The target is a ferredoxin family protein from Bacillota: MTGERWTTARGSWTIFPQLCKGCGLCIERCPTGVIRWSSEMGAYGTNRVTVEAAGCMTCKICADYCPDAAISVVVEAGLDKGR

The starting antibody Fv, numbered sequentially along each chain, is: VH: EVQLVQSGAEVKKPGASVKVSCKASGYTFTYSTMYWVRQAPGQGLEWIGEIQPYHGKTNFNEKFKSRATLTVDTSTSTAYLELSSLRSEDTAVYYCARFLGDYYWGQGTLVTVSS VL: DIQMTQSPSSLSASVGDRVTITCKASQNIDYLIAWFQQKPGKAPKGLIYSPYFLESGVPSRFSGSGSGTDFTLTISSLQPEDFATYYCQQYYYLTSTFGQGTKVEIK

A model of the two together, with the target as the first chain:
């Protein structure tokens, strides 16, 4: 399964479009408002999300709340202090 | 260079409205949410609300929800806070702010409400 | 509403002192906290977010820690430029709240 990955200030944000069912929870939960609908389709021809990585806090909230496990957020090695 | 430049100081009477502008430059305006915060003289910071310029969605501190309007003009990269039915306790410095890898703050706009 | 209670409200310290400021949330906010510094007549300046990422240009003597409801900002060796008021902010869900502030004064 191939992900689409962006570099953030503190690590990376990755989506697996084949898993995203377009529920929109991550958009609602993002504290900086950087997750939006993509023009590209996700699973089953539904909407899927993308990110404006420049404003991403690398906070993992979107990944934690994704019911489809479609988002992976990784903090750069040496910056993660047990979150 | 990311910058947020706010409109100048305002003096208003009770019951009037004020509209504060926040012009953004140095980044794509729609990338992240714009926050609005105020600070009364000698007091702490108070969150007013936020707007995401891409889709216009807002969230408000319940205290302000009936009197505050947040808007954007994407063609000028400018965010606006309008506060109506002004009272003397609305006297404060009003800030816009946003996170883009770091927090960026406007210089503040003093709004004075007096008879 | 999630209340953020800072302590102490003010403190006096000398250059070189270790300073600790705490912030307690009225409910679990995971780690969604930021810390700001403000000097008189100036806009706030971001220091730390989520809860230990230092912003660009913030000296390494500043650190943040905590999760759930209890959070700490530490200045390991206070410098003359650190005399200011410090605020915490939660951004857990939809809305946000600041703490009341902690004024750090020269002794």

All structures and outcomes here are computed predictions, with no affinity measured.

What happens when VH L100Y is combined with VL F53Y?

The result is a large predicted loss. In the template, the best design so far, VH L100 only grazes target A54 and G55, while VL F53 rests against target R10, V75 and R83. The mutant cannot be placed reliably, so contacts offer no explanation.

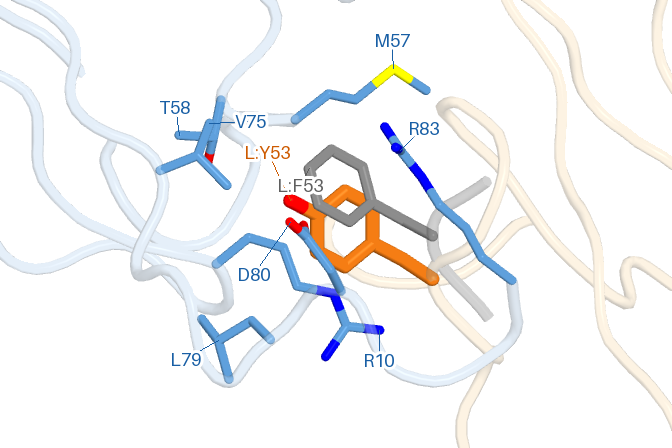
VL F53Y near target R10, V75 and R83, with the old side chain gray, the new one orange and the target blue. Each close-up shows one of several predicted models, with close polar atoms joined by dashes; the text follows the consensus of the predictions, so the two can differ.

How do VH F99Y and VL Y52D fare?

They are computed to be unfavorable. VH Y99 keeps the phenylalanine's contacts with target T32, G55 and M57. VL D52 trades the tyrosine's hydrogen bonds and packing at target D80 and K81 for a salt bridge to target R10. That arginine gains a hydrogen bond to the VL S50 backbone but loses those to VL Y49 and L54, so the bridge may come at its neighbors' expense.

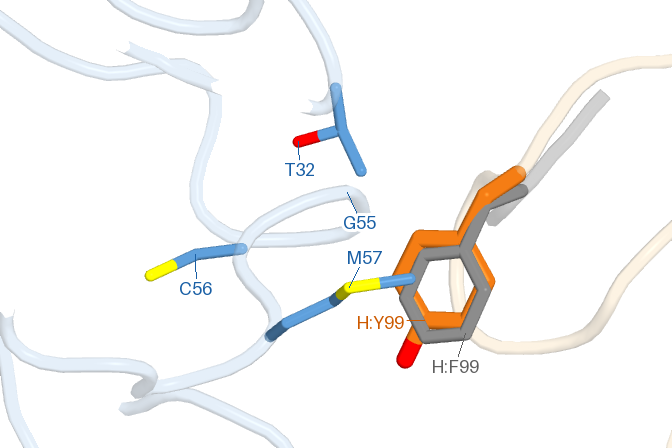
VH F99Y beside target T32, G55 and M57.

What about VH L100Y and VL F53Y together with VL Y91F?

This mutant comes out behind in the prediction. VH Y100 reaches target V34, E52, A54 and G55, but VL Y53 retains only target R10, and VL F91 keeps target M57 while leaving P31. Hydrogen bonds from VL to target R10, E28 and R29 also disappear, perhaps outweighing the added VH packing.

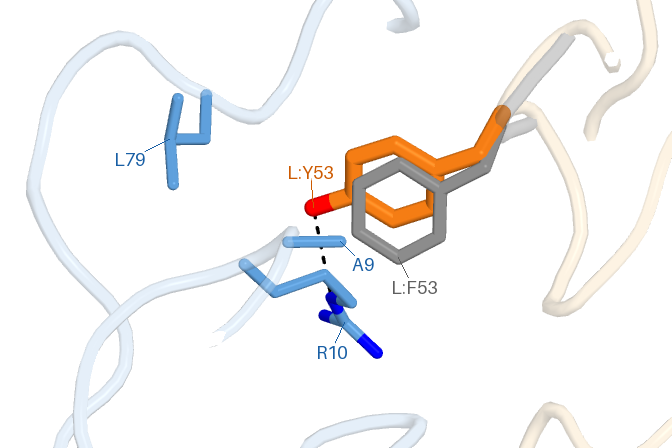
VL F53Y near target A9, R10 and L79, with the template laid onto the mutant's pose.

What is the effect of VH S32H with VL L32Y?

The pair is predicted to destabilize the complex greatly. In the template, VH S32 skims target T32, G33 and V34, and VL L32 sits against target C59 and I61. Either ring might crowd its site, though the mutant's pose is too uncertain to tell.

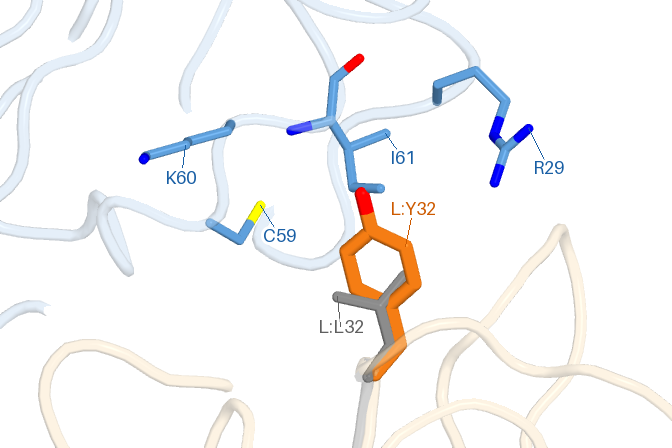
VL L32Y near target C59 and I61, laid onto the template's pose.

Where does VH S32T with VL F53D lead?

It gives a much poorer predicted binder. VH T32, like the serine, makes only glancing contact. VL D53 forms a salt bridge with target R83 but gives up the ring's packing against target R10 and V75, and the VL Y92 backbone loses its hydrogen bond to target R29. An exposed charge pair is plausibly a poor replacement for a broad aromatic surface.

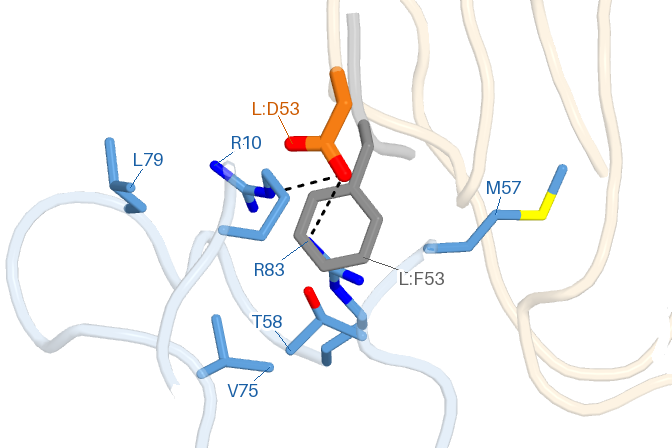
VL F53D among target R10, V75 and R83.

How does the complex respond to VH S32I, VH F99E and VL L54Q?

The combination is computed to be strongly unfavorable, and no dependable pose emerges. VH F99 normally covers the uncharged patch of target T32, G55 and M57, where burying a carboxylate could be costly. The bulkier VH I32 may contribute too, as may VL Q54, at a position whose backbone bonds to target R10 in the template.

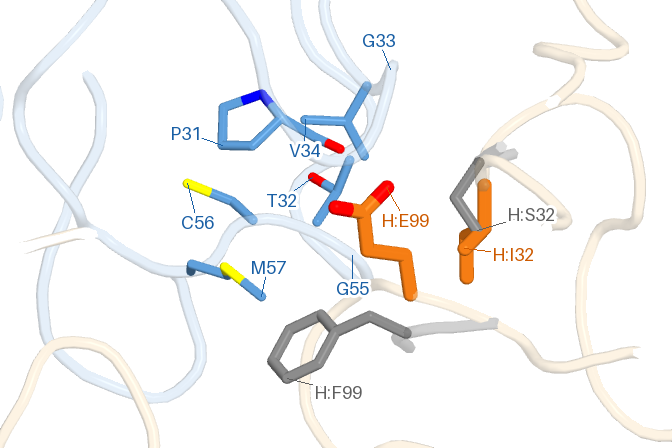
VH F99E and S32I near target T32, G33, V34 and M57, laid onto the template's pose.

What if VH L100Y is paired with VL Y52D?

The mutant comes out far behind in the prediction. It enlarges a VH side chain near target A54 and G55 and removes the VL tyrosine that holds target D80 and K81. An aspartate there might repel target D80, but the new contacts are unresolved.

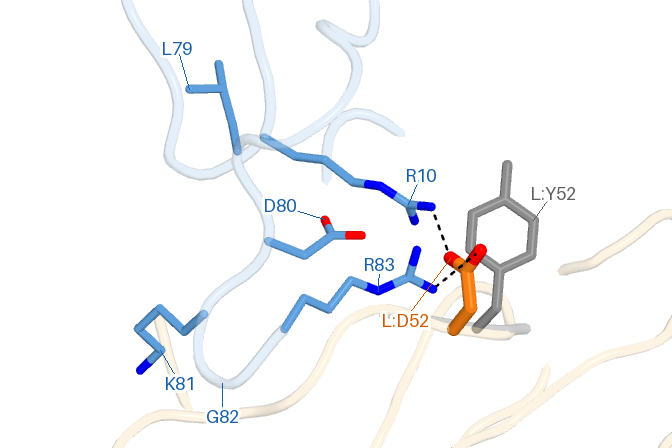
VL Y52D near target R10, D80 and K81.

What comes of VH S32K, VL Y52N and VL Y92F?

Together they bring a large predicted loss, without a trustworthy pose. VL N52 is neutral but lacks the ring that lay against target D80 and K81, and VH K32 puts a long, charged chain in place of a small serine. VL Y92 bonds to target R29 through its backbone, which phenylalanine could in principle still do.

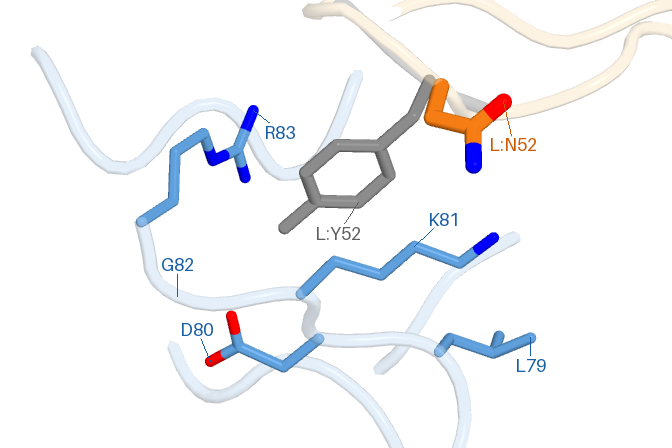
VL Y52N near target D80 and K81, laid onto the template's pose.

How do VH Y103I and VL Y91F perform?

They are predicted to destabilize the complex severely. Both template tyrosines touch target M57, and methionine often pairs well with aromatic rings. Losing the ring at VH 103 may therefore matter, although the mutant's placement is too doubtful to confirm it.

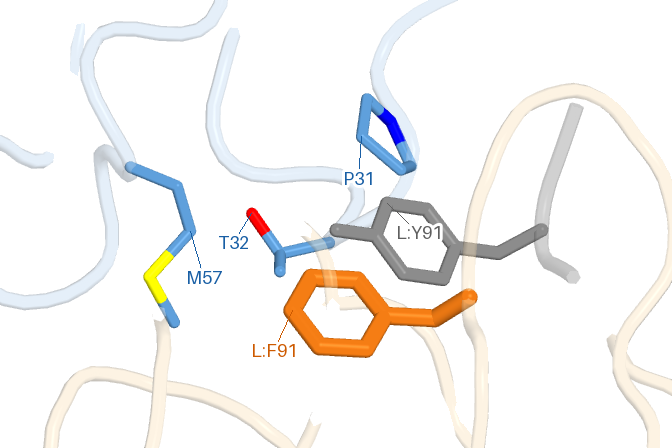
VL Y91F beside target P31, T32 and M57.

What do the neighboring substitutions VH F99Y and VH L100Y do?

They yield a poorer predicted binder. VH Y99 still meets target T32, G55 and M57, and VH Y100 lies more fully against target A54 and G55 than leucine does. These contacts do not explain the decline, though neither mutant carrying VH Y99 shows a hydrogen bond to the target that might repay burying its hydroxyl.

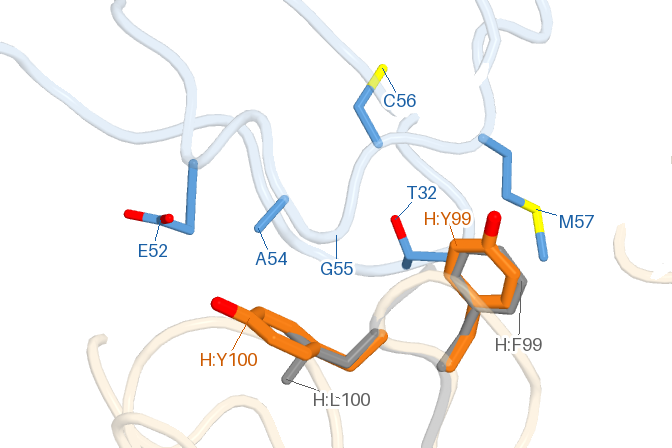
VH F99Y and L100Y near target T32, A54, G55 and M57.

What follows from VH S32T, VH T33N and VL F53Y?

This set is computed to be unfavorable. VH T32 now leans on target V34. VH N33 preserves the backbone pairing with target T32 but loses the threonine's side-chain hydrogen bond to it. VL Y53 lets go of target R83, and the VL Y92 bond to target R29 vanishes, so the cost may be shared.

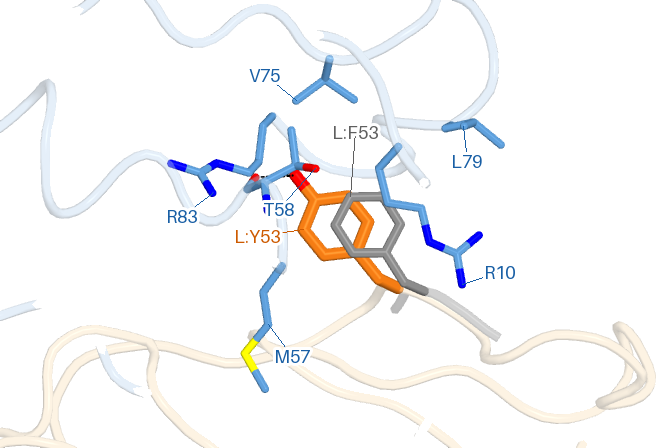
VL F53Y among target R10, V75 and R83.

And VH T33K with VH L100Y and VL Y91F?

This mutant comes out ahead in the prediction and becomes the template. VH K33 keeps the backbone pairing with target T32, stretches along target P31, T32 and G33, and moves the side-chain hydrogen bond to the backbone of target C30. Lysine suits such a loop, offering a long nonpolar stem and a tip that can reach a carbonyl. VH Y100 settles against target A54 and G55, while VL F91 retains target P31 and M57. Those two substitutions also occur in losing mutants, which hints at a role for the lysine without isolating it.

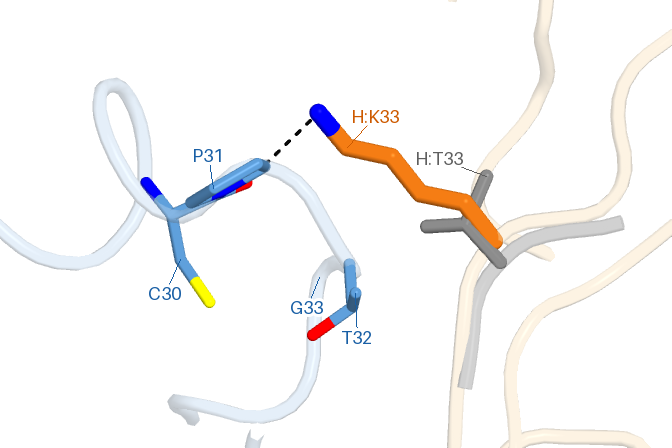
VH T33K alongside target C30, P31, T32 and G33.

How does this template take VL Y49G, F53Y and F91Q?

The outcome is a large predicted loss. Glycine at framework position VL 49 removes a hydrogen bond to target R10 and contact with target M57, and VL Q91 only brushes target P31 and M57. VL Y53 keeps target R10 but swaps V75 and R83 for L79, while VL Y52 releases target K81. Stripping aromatic cover from the methionine is a likely contributor.

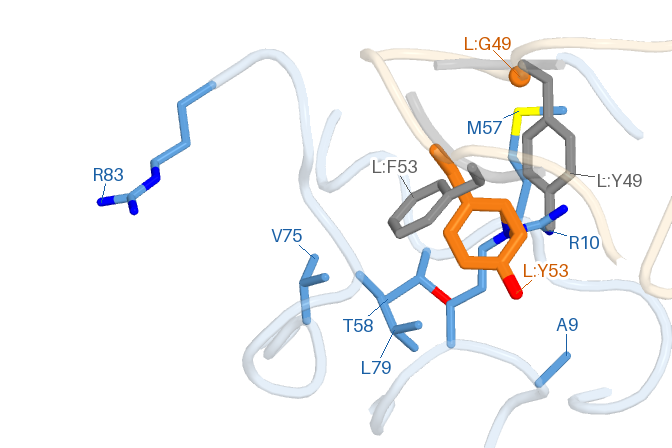
VL F53Y and Y49G near target R10, M57 and L79.

What results from VH Y31N and VL Y49I?

The mutant is a poorer predicted binder. VH N31 adds a hydrogen bond to target E52, which the tyrosine only touched. VL I49 contacts target R10 and M57 but has no hydroxyl to bond with the arginine. The VL L54 and Y52 hydrogen bonds to target R10 and K81 go too, suggesting that VL Y49 helps organize this region.

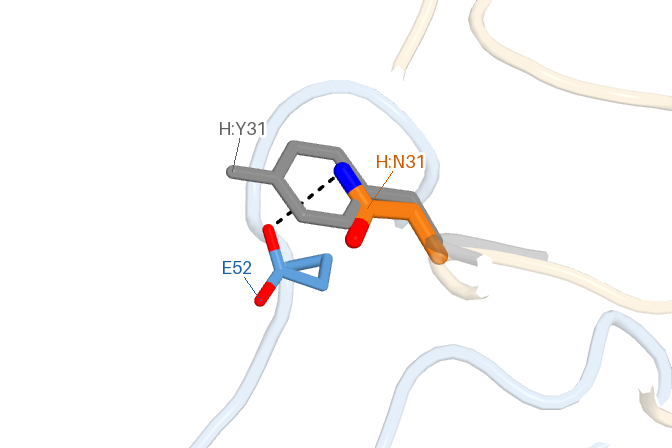
VH Y31N next to target E52.

What happens with VH H55N and VL Y31R?

They give a predicted gain and are carried forward. VH H55 hardly reaches target I27, and the asparagine makes no lasting contact. VL R31 loses the tyrosine's contact with target R83, but keeps its packing and hydrogen bond at target C59 and adds a salt bridge to target D64. Elsewhere, VH Y100 gains a hydrogen bond to target E52, and VH Y31 meets target R36. The bridge is a plausible cause, though neither substitution is tested alone.

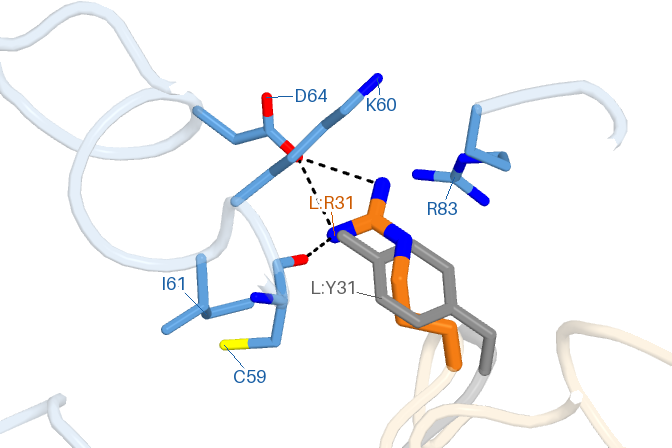
VL Y31R near target C59, D64 and R83.

Which design is best overall?

It carries VH T33K, H55N and L100Y with VL Y31R and Y91F, and is a far better predicted binder than the start, with a confidently modelled interface: VH: EVQLVQSGAEVKKPGASVKVSCKASGYTFTYSKMYWVRQAPGQGLEWIGEIQPYNGKTNFNEKFKSRATLTVDTSTSTAYLELSSLRSEDTAVYYCARFYGDYYWGQGTLVTVSS VL: DIQMTQSPSSLSASVGDRVTITCKASQNIDRLIAWFQQKPGKAPKGLIYSPYFLESGVPSRFSGSGSGTDFTLTISSLQPEDFATYYCQQFYYLTSTFGQGTKVEIK

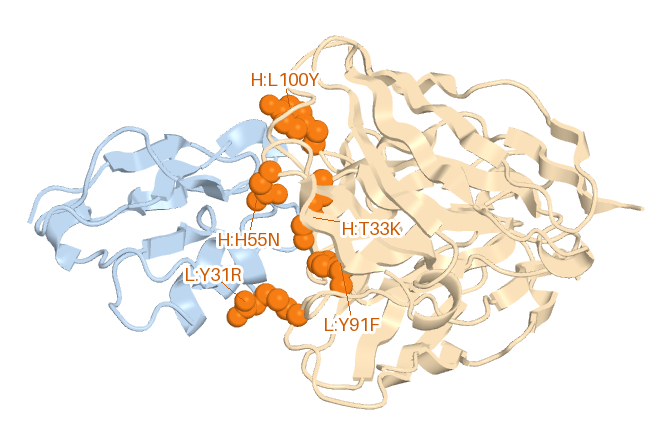
The whole final complex, with the target pale blue, the binder pale orange and the changed side chains as orange spheres.

What does this target want from a binder?

The predictions favor aromatic cover around target M57, from VH F99, VH Y103, VL Y49 and VL F91. They favor hydrogen bonds to the backbone of the target loop from C30 to G33, supplied by VH K33, Y35 and Q52. Beside target A54, VH G101 pairs through its backbone and VH Y100 adds a ring whose hydroxyl can reach target E52.

On VL, they favor Y49 and the L54 backbone bonding to target R10, with F53 against that arginine and Y52 against target D80 and K81. VL L32 provides nonpolar contact with target C59 and I61, VL Y93 holds target E28 and R29, and a long cation at VL 31 complements target D64.

Every mutant that enlarges VH S32 or replaces VH F99, VL Y49, VL Y52 or VL F53 is a predicted loss, though always alongside other substitutions. In particular, the predictions discourage trading an interface ring for a short acid: the favorable mutant with a new salt bridge keeps the packing and hydrogen bond at target C59 as well.